# Reading a nanobody interface on a MoaF-like domain, one mutation at a time

The target is a MoaF-like domain-containing protein from Pseudonocardiaceae, possibly just one domain of the full chain. The binder is a nanobody of 121 residues. Both are numbered sequentially along the chains shown.

Target sequence: MAAQLVGKTFAADLGPLQVRCTYESATRMTFVVTSGAGMTADGHTETVDVEIVEIRPQVYLVSWQEADGATVVHVEDLAASTLQSIVTLDGRLHRLTGTIKEI

Starting nanobody: QVQLVESGGGLVQAGGSLRLSCAASGFTVSDYPMHWYRQAPGKEREWVAAILPYNGVTHYADSVKGRFTISRDNAKNTVYLQMNSLKPEDTAVYYCNVGEIYGGRVLLDYWGQGTQVTVSS

The predicted pose of the binder on its target:
């Protein structure tokens, strides 16, 4: 189901926001913010329960909730190395576009 | 009782190297995210590096990539920061941190007292 993600670490670069995501299992991911862009602190580390849906080969819809109440949805296109990120926090939707690469 | 004790700081000339240690007690370092932070005089605390539990995946702030290496020795329950090619801008008090946030809860958040690193030109 999520075989291309599990056991791997990805660099998610969303312009000034840079995050490193490690998928420990099909339901668990730990991320480290390496550049928070004023949105969050550098070094912020959180382990989240994820839902991963394979839309098609190499393309995954990944969603989770964060401790601050944010809901995050990523579309991770590993074939094109592209990332769409939707973050909803405090009733406001933020959309970021960038790259995702295994590291 | 959780405790983190940093050591290995000191005075070193630019271009030199130093290894910091963070001896941990009250928890197992390989089970939790471990971090190094630093704070220079008059500046906010700055994240430096992280090592993740189990597989030991590491991450670095851009300012230290290629020069600093975070590692751990599970038998000694100790985390290290190897600092090479030191610059005067690396002068700071270095802090070790254990922190885990999971399921919307802060499960662990402890800091050491810090160790001073001074890099002279």

Everything reported here, structures and outcomes alike, is a likely but unverified prediction from a structural model, not a measurement.

The site is mostly β-strand surface on the target, rich in threonine, with a nonpolar spot at Val32 and charged residues at Arg20, Arg28 and Asp49. In the starting nanobody, Pro33 and His35 of CDR1 meet target Thr45, the latter through a hydrogen bond. Framework Trp47 covers target Val32, Thr34, Asp42 and Gly43. From CDR2, Leu52 rests on Thr30 and Val32, Val57 on Thr9, and His59 on Arg20 and Val32. In CDR3, Ile101 lies against Glu46 and pairs backbone to backbone with Thr47, while Tyr102 contacts Thr47 and Asp49 and hydrogen-bonds to Asp49.

Each candidate below changes the best design so far, and a mutation is carried forward only if it is predicted to improve on that design.

## 1. Pro33Val

Our model estimates that Pro33Val, in CDR1, diminishes binding, so the starting design remains the best so far. Pro33 sits against target Thr45, and Val33 keeps that contact. The differences are next door: Leu52 trades target Thr30 for Thr22, and Tyr102 gains contact with Arg28. The disturbed Leu52 packing may be the cost, since the contact at position 33 itself survives.

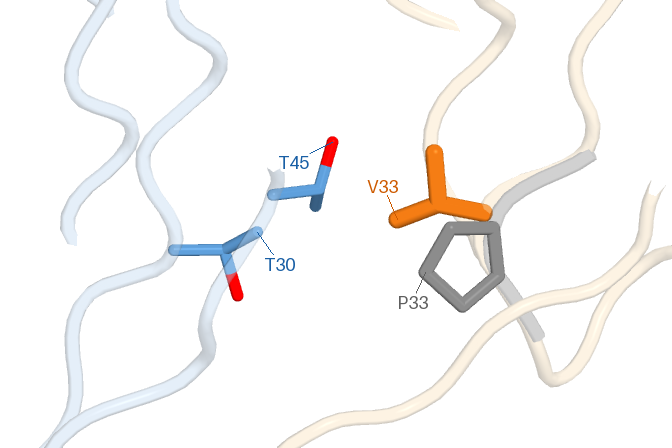
Close-up of Pro33Val with target residues Thr30 and Thr45; the old side chain is gray, the new one orange and the target's residues blue. Each close-up shows one of several predicted models, with close polar atoms joined by dashes; some don't hold up in repeat predictions, and the text doesn't count them.

## 2. Gly103Asp

The likely effect of Gly103Asp, in CDR3, is that binding gets much weaker, and the mutation is dropped. Gly103 has no side chain and only grazes target Thr47. With aspartate there, the model no longer settles on a trustworthy arrangement of the two proteins, so no new contacts can be read. One plausible reason is charge: the added carboxylate would lie in the neighborhood of target Asp49, which is also negative.

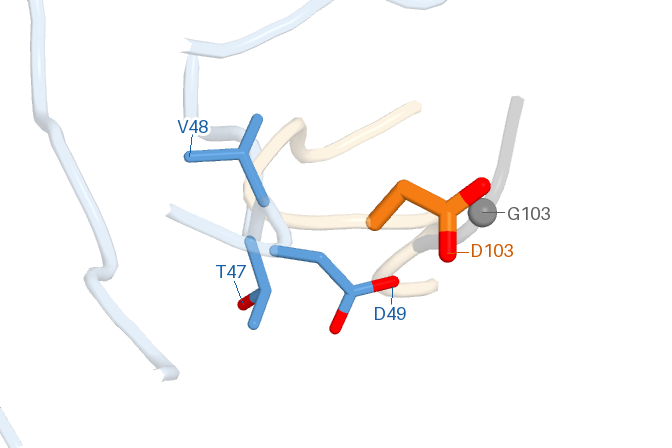
Close-up of Gly103Asp, laid onto the earlier design's pose, with target residues Thr47, Val48 and Asp49.

## 3. Glu100Asn

The Glu100Asn change, at the start of the CDR3 contact region, seems to do almost nothing in the model, and the best design so far stays as it is. Glu100 makes only a marginal contact with target Arg28; Asn100 makes an equally marginal one with Thr47. Tyr102 now also leans on Arg28. Glutamate could in principle attract an arginine, but so light a touch probably leaves little to lose.

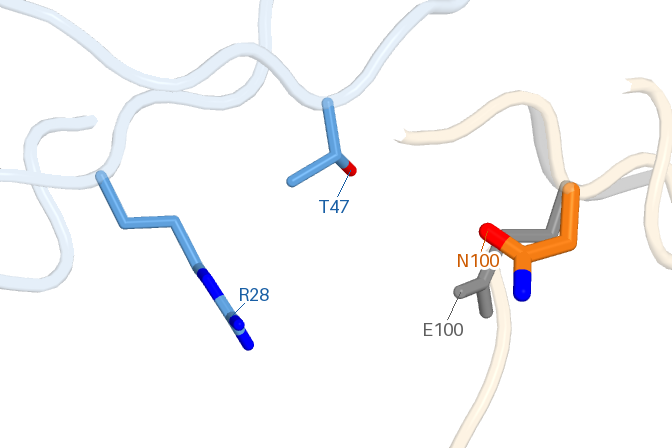
Close-up of Glu100Asn with target residues Arg28 and Thr47.

## 4. Leu52Glu

Relative to the best design so far, binding is predicted to deteriorate sharply with Leu52Glu, in CDR2, and the leucine stays. Leu52 lies on target Thr30 and Val32, a largely nonpolar contact. The glutamate version gives no binding arrangement that can be relied on. The likely reason is polarity: a charged side chain is a poor substitute for a greasy one against Val32.

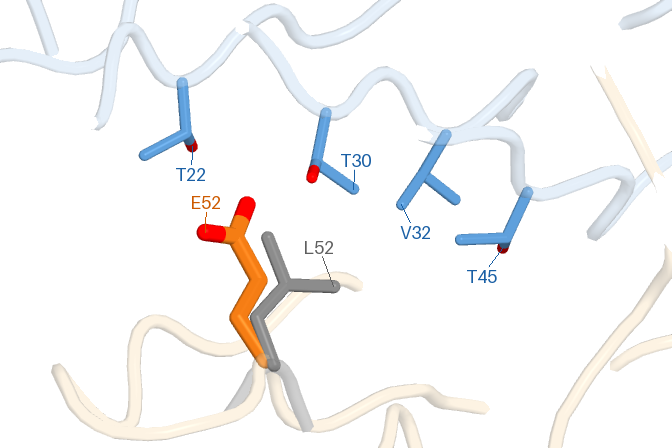
Close-up of Leu52Glu, laid onto the earlier design's pose, with target residues Thr22, Thr30, Val32 and Thr45.

## 5. Gly104Val

Our model estimates that Gly104Val, in CDR3, strongly diminishes binding, and the mutation is not kept. Gly104 has only a fleeting contact with target Ala67. Once valine replaces it, the predicted complex loses its definition and the new side chain cannot be placed with confidence. Valine adds bulk without any polar group, but the contacts do not show why that should be so costly here.

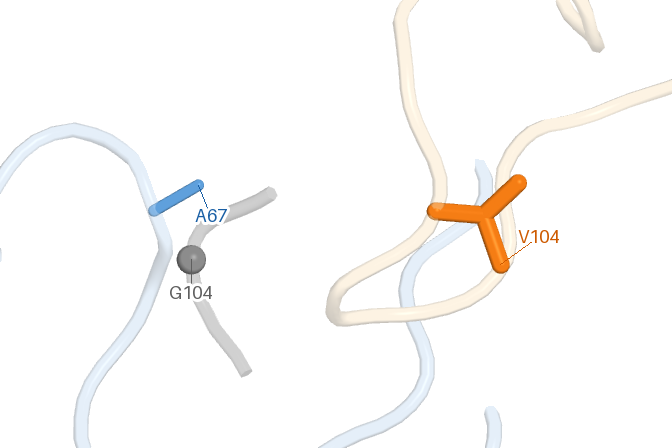
Close-up of Gly104Val, laid onto the earlier design's pose, with target residue Ala67.

## 6. Tyr102Val

The likely effect of Tyr102Val, in CDR3, is that binding gets weaker, so the tyrosine is retained. Tyr102 covers target Thr47 and Asp49 and hydrogen-bonds to Asp49. Val102 is left with a faint contact to Thr47, although neighboring Gly103 picks up a backbone-to-backbone hydrogen bond with that residue. Valine is smaller and has no hydroxyl, which probably explains the loss at Asp49.

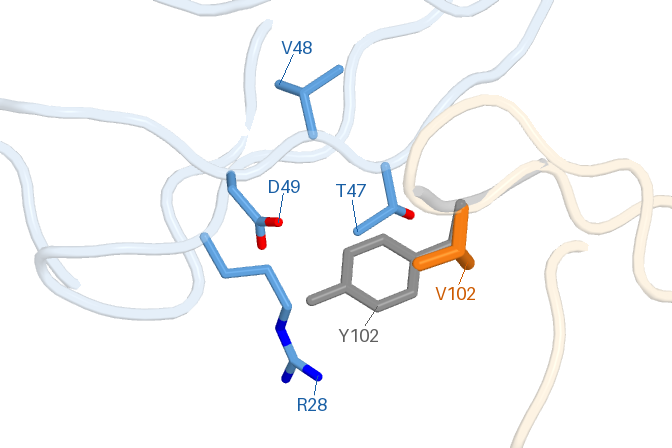
Close-up of Tyr102Val with target residues Arg28, Thr47, Val48 and Asp49.

## 7. Gly103Leu

The Gly103Leu change, in CDR3, seems to hurt in the model, and the best design so far is unchanged. On paper the position gains: where Gly103 merely brushes target Thr47, Leu103 forms a backbone-to-backbone hydrogen bond with it and rests on Val48 and Asp49. However, Tyr102 loses its packing on Asp49. A bulky nonpolar side chain may be displacing a better-suited aromatic one beside a charged residue.

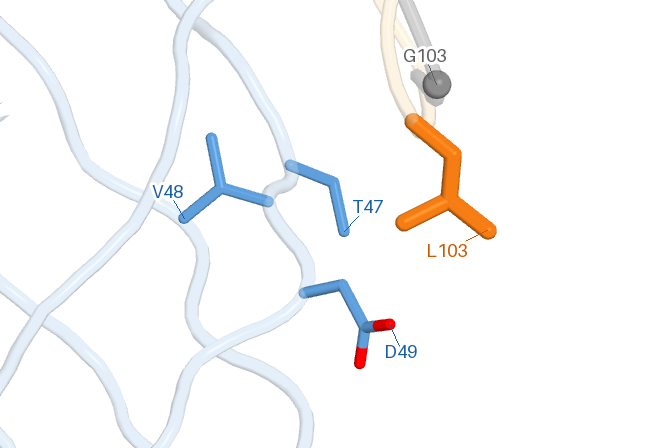
Close-up of Gly103Leu with target residues Thr47, Val48 and Asp49.

## 8. Tyr102Pro

Relative to the best design so far, binding is predicted to deteriorate badly with Tyr102Pro, in CDR3, and the mutation goes no further. The tyrosine's packing on target Thr47 and Asp49, and its hydrogen bond to Asp49, have no dependable replacement, because the model cannot fix how this candidate would dock. Proline offers neither an aromatic ring nor a hydroxyl, a likely part of the problem.

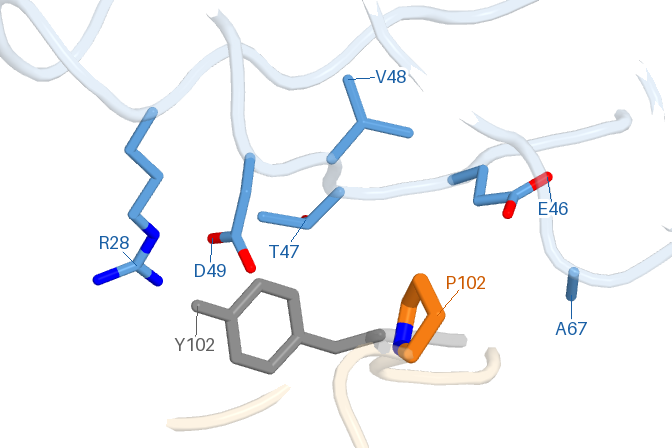
Close-up of Tyr102Pro with target residues Arg28, Glu46, Thr47, Val48, Asp49 and Ala67.

## 9. Pro33Asp

Our model estimates that Pro33Asp, in CDR1, greatly diminishes binding, and the proline stays. Pro33 places a compact nonpolar ring on target Thr45. With aspartate, the predicted interface is too uncertain to interpret. The likely trouble is the negative charge, which takes the place of a nonpolar contact. Valine at this position, by comparison, keeps the Thr45 contact and is predicted to lose less.

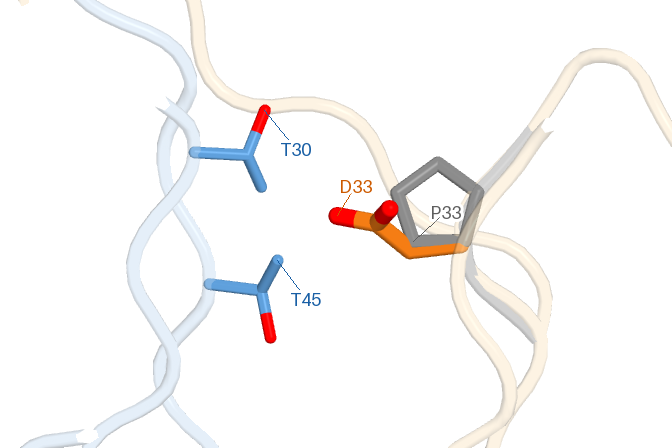
Close-up of Pro33Asp, laid onto the earlier design's pose, with target residues Thr30 and Thr45.

## 10. Tyr102Ile

The likely effect of Tyr102Ile, in CDR3, is that binding gets much weaker, so this mutation is also set aside. Ile102 still packs on target Thr47, and Gly103 gains a backbone-to-backbone hydrogen bond with the same residue. What disappears is Tyr102's contact with Asp49, including the hydrogen bond, as expected for a side chain with no polar group. Why isoleucine is predicted to fare worse than valine is not evident from the contacts.

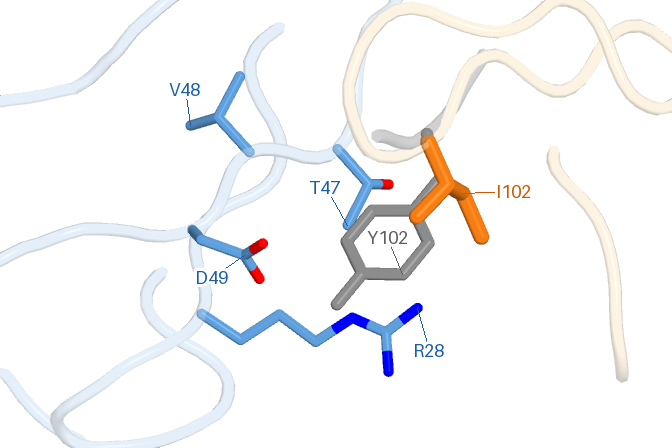
Close-up of Tyr102Ile with target residues Arg28, Thr47, Val48 and Asp49.

## 11. Leu52Ala

The Leu52Ala change, in CDR2, seems to hurt badly in the model, and Leu52 is kept again. Alanine is nonpolar like leucine but much shorter, so it probably cannot fill the space over target Thr30 and Val32. The model finds no arrangement it can stand behind. Together with the glutamate candidate, this suggests that the position needs both greasiness and size.

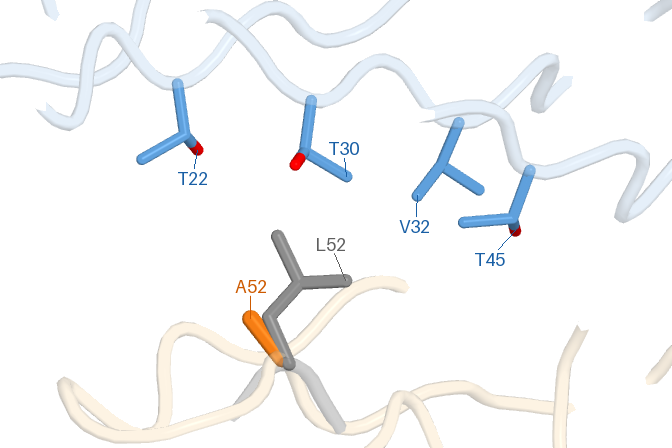
Close-up of Leu52Ala, laid onto the earlier design's pose, with target residues Thr22, Thr30, Val32 and Thr45.

## 12. Gly104Asp

Relative to the best design so far, binding is predicted to deteriorate steeply with Gly104Asp, in CDR3, and the glycine remains. The original residue makes only slight contact with target Ala67. Aspartate brings a short, negatively charged side chain, and the docked arrangement becomes unreliable. A charge with no evident partner may be unwelcome beside Ala67, though the contacts cannot confirm it.

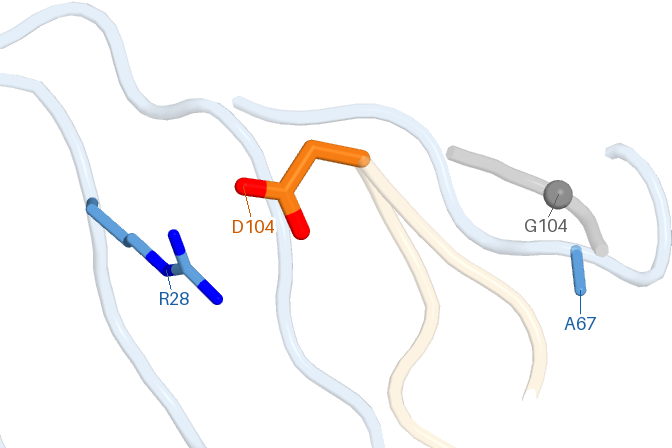
Close-up of Gly104Asp, laid onto the earlier design's pose, with target residues Arg28 and Ala67.

## 13. His59Val

Our model estimates that His59Val, in CDR2, diminishes binding, and the histidine is retained. Val59 keeps the packing on target Arg20 and Val32 and even adds Thr34. Its neighbors pay for it: Trp47 loses Val32, and Leu52 loses Thr30. The likely lesson is that a gain at one residue can be outweighed by poorer packing around it.

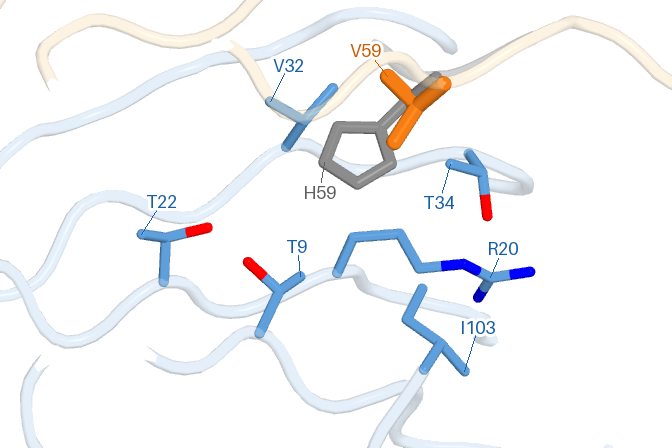
Close-up of His59Val with target residues Thr9, Arg20, Thr22, Val32, Thr34 and Ile103.

## 14. Val57Thr

The likely effect of Val57Thr, in CDR2, is that binding gets much weaker, and the mutation is not carried forward. Val57 packs on target Thr9. Threonine is nearly the same size but swaps a methyl for a hydroxyl, and the model then loses confidence in how the partners fit together. Polarity is therefore the likelier culprit than bulk, although the size of the drop is surprising for so small a change.

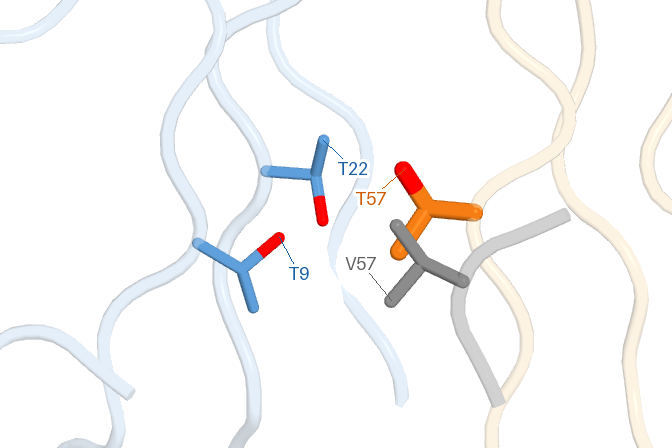
Close-up of Val57Thr with target residues Thr9 and Thr22.

## 15. Ile101Asn

The Ile101Asn change, in CDR3, seems to hurt in the model, so the isoleucine stays. Asn101 still packs on target Glu46 and keeps the backbone-to-backbone hydrogen bond with Thr47, which does not depend on the side chain. Tyr102 even gains contact with Arg28. The contacts alone do not account for the loss; asparagine's greater polarity in place of a greasy side chain is a possible reason.

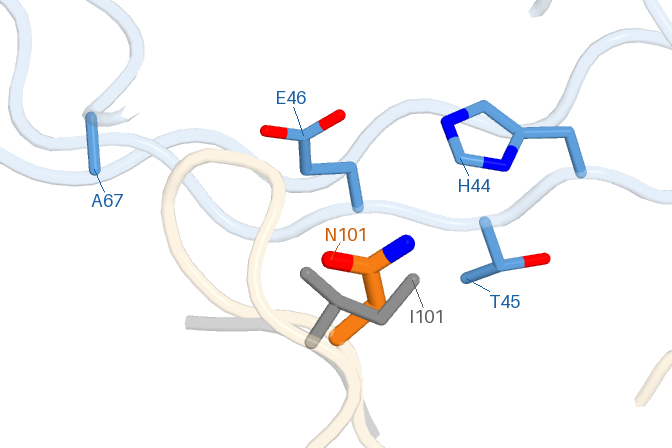
Close-up of Ile101Asn with target residues His44, Thr45, Glu46 and Ala67.

## 16. Gly104Ala

Relative to the best design so far, binding is predicted to deteriorate heavily with Gly104Ala, in CDR3, and glycine is kept. This is the smallest possible addition, a single methyl group near target Ala67, yet the modelled complex again becomes too blurred to read. The contacts offer no explanation. They show only that a short side chain gains nothing dependable here.

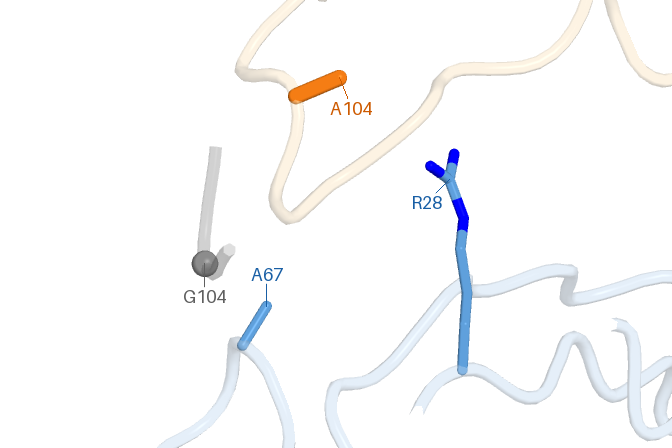
Close-up of Gly104Ala, laid onto the earlier design's pose, with target residues Arg28 and Ala67.

## 17. Ala50Val

Our model estimates that Ala50Val, in CDR2, boosts binding, and this candidate becomes the best design so far. Ala50 has no steady contact with the target. Val50 reaches target Val32 and packs on it, while His59 gains contact with Thr34. The likely reason is simple: a slightly larger nonpolar side chain meets a nonpolar target residue.

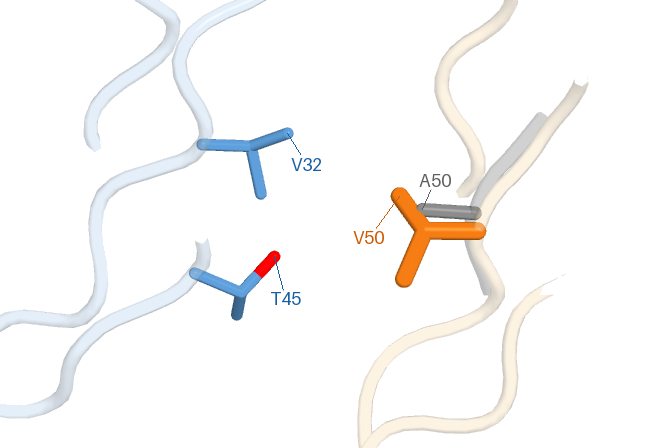
Close-up of Ala50Val with target residues Val32 and Thr45.

## 18. Gly104Arg

The likely effect of Gly104Arg, in CDR3 and now alongside Val50, is that binding gets stronger; the mutation is carried forward in the new best design so far. Gly104 hardly meets target Ala67, whereas Arg104 packs on both Ala67 and Gln65 and hydrogen-bonds to Gln65. Arginine is long and polar enough to reach a polar partner, which probably repays the cost of adding a side chain here.

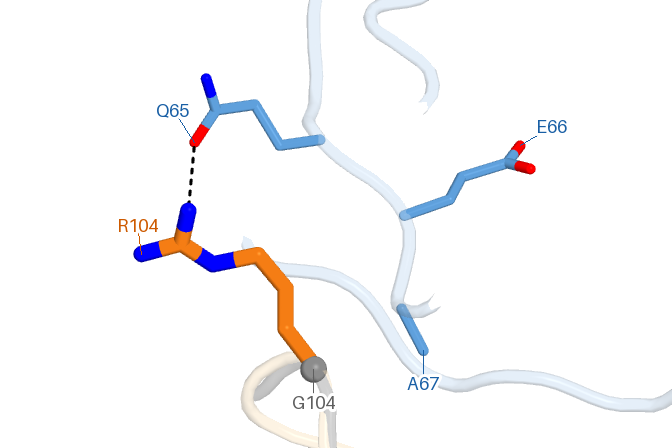
Close-up of Gly104Arg with target residues Gln65, Glu66 and Ala67.

## 19. Tyr102Arg

The Tyr102Arg change, in CDR3, seems to hurt in the model, and the best design so far keeps its tyrosine. There, Tyr102 packs on target Arg28, Thr47 and Asp49 and hydrogen-bonds to both Arg28 and Asp49. Arg102 retains only the packing on Thr47 and brings its positive charge close to Arg28. Repulsion between like charges is a likely contributor, along with the lost contacts to Asp49.

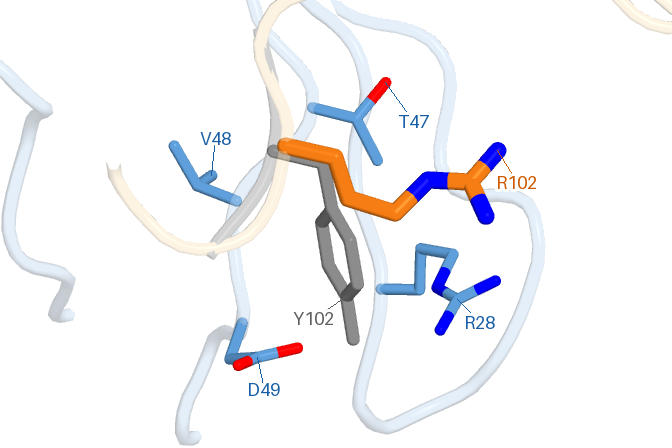
Close-up of Tyr102Arg with target residues Arg28, Thr47, Val48 and Asp49.

## The final design

The overall best design carries two mutations, Ala50Val and Gly104Arg, and is predicted to bind better than the starting nanobody, with a confidently modelled interface.

Final nanobody: QVQLVESGGGLVQAGGSLRLSCAASGFTVSDYPMHWYRQAPGKEREWVAVILPYNGVTHYADSVKGRFTISRDNAKNTVYLQMNSLKPEDTAVYYCNVGEIYGRRVLLDYWGQGTQVTVSS

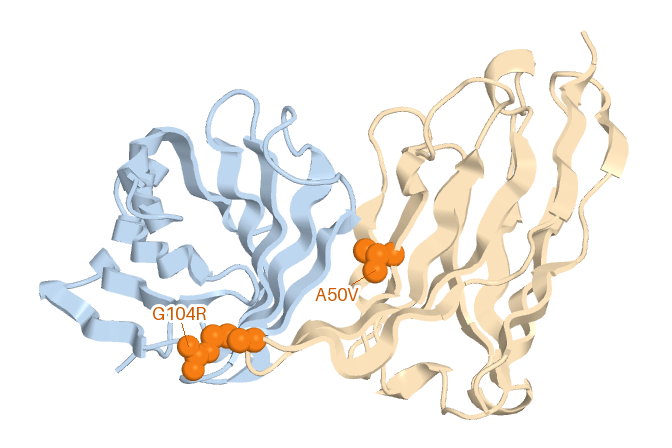
The whole final complex, with the target in pale blue, the binder in pale orange and the side chains that differ from the start as orange spheres.

## What this target wants from a binder

The predictions favor a nonpolar CDR2 surface over target Val32 and its threonine neighbors. Leu52 should stay large and greasy, since both a charged and a shortened replacement are predicted to fail badly. Valine at position 50 adds useful nonpolar contact. His59 is best kept, because valine there appears to unsettle its neighbors. Val57 also looks worth keeping over threonine, although its contact with target Thr9 is not among those of the final model.

In CDR3, position 102 calls for tyrosine, an aromatic side chain that can also hydrogen-bond near target Asp49 and Arg28. Valine, isoleucine, proline and arginine are all predicted to be worse. Ile101 is preferred to asparagine, and Gly103 to either aspartate or leucine. Position 100 tolerates asparagine with little predicted change.

Position 104 favors a long, polar arginine that reaches target Gln65. Alanine, valine and aspartate are all predicted to be much worse than glycine, but they were tested before Val50 was present, so the comparison with arginine is not perfectly matched.

In CDR1, Pro33 is favored over valine and especially over aspartate. His35 and Trp47 were never varied; they hold central contacts in the model, but how replaceable they are remains open. Overall, the predictions advise against acidic side chains at positions 33, 52, 103 and 104, against positive charge beside target Arg28, and against trading a well-placed neighbor's contacts for new ones. The final model also leaves framework Lys65 close to target Arg20, a pairing of like charges whose effect is untested.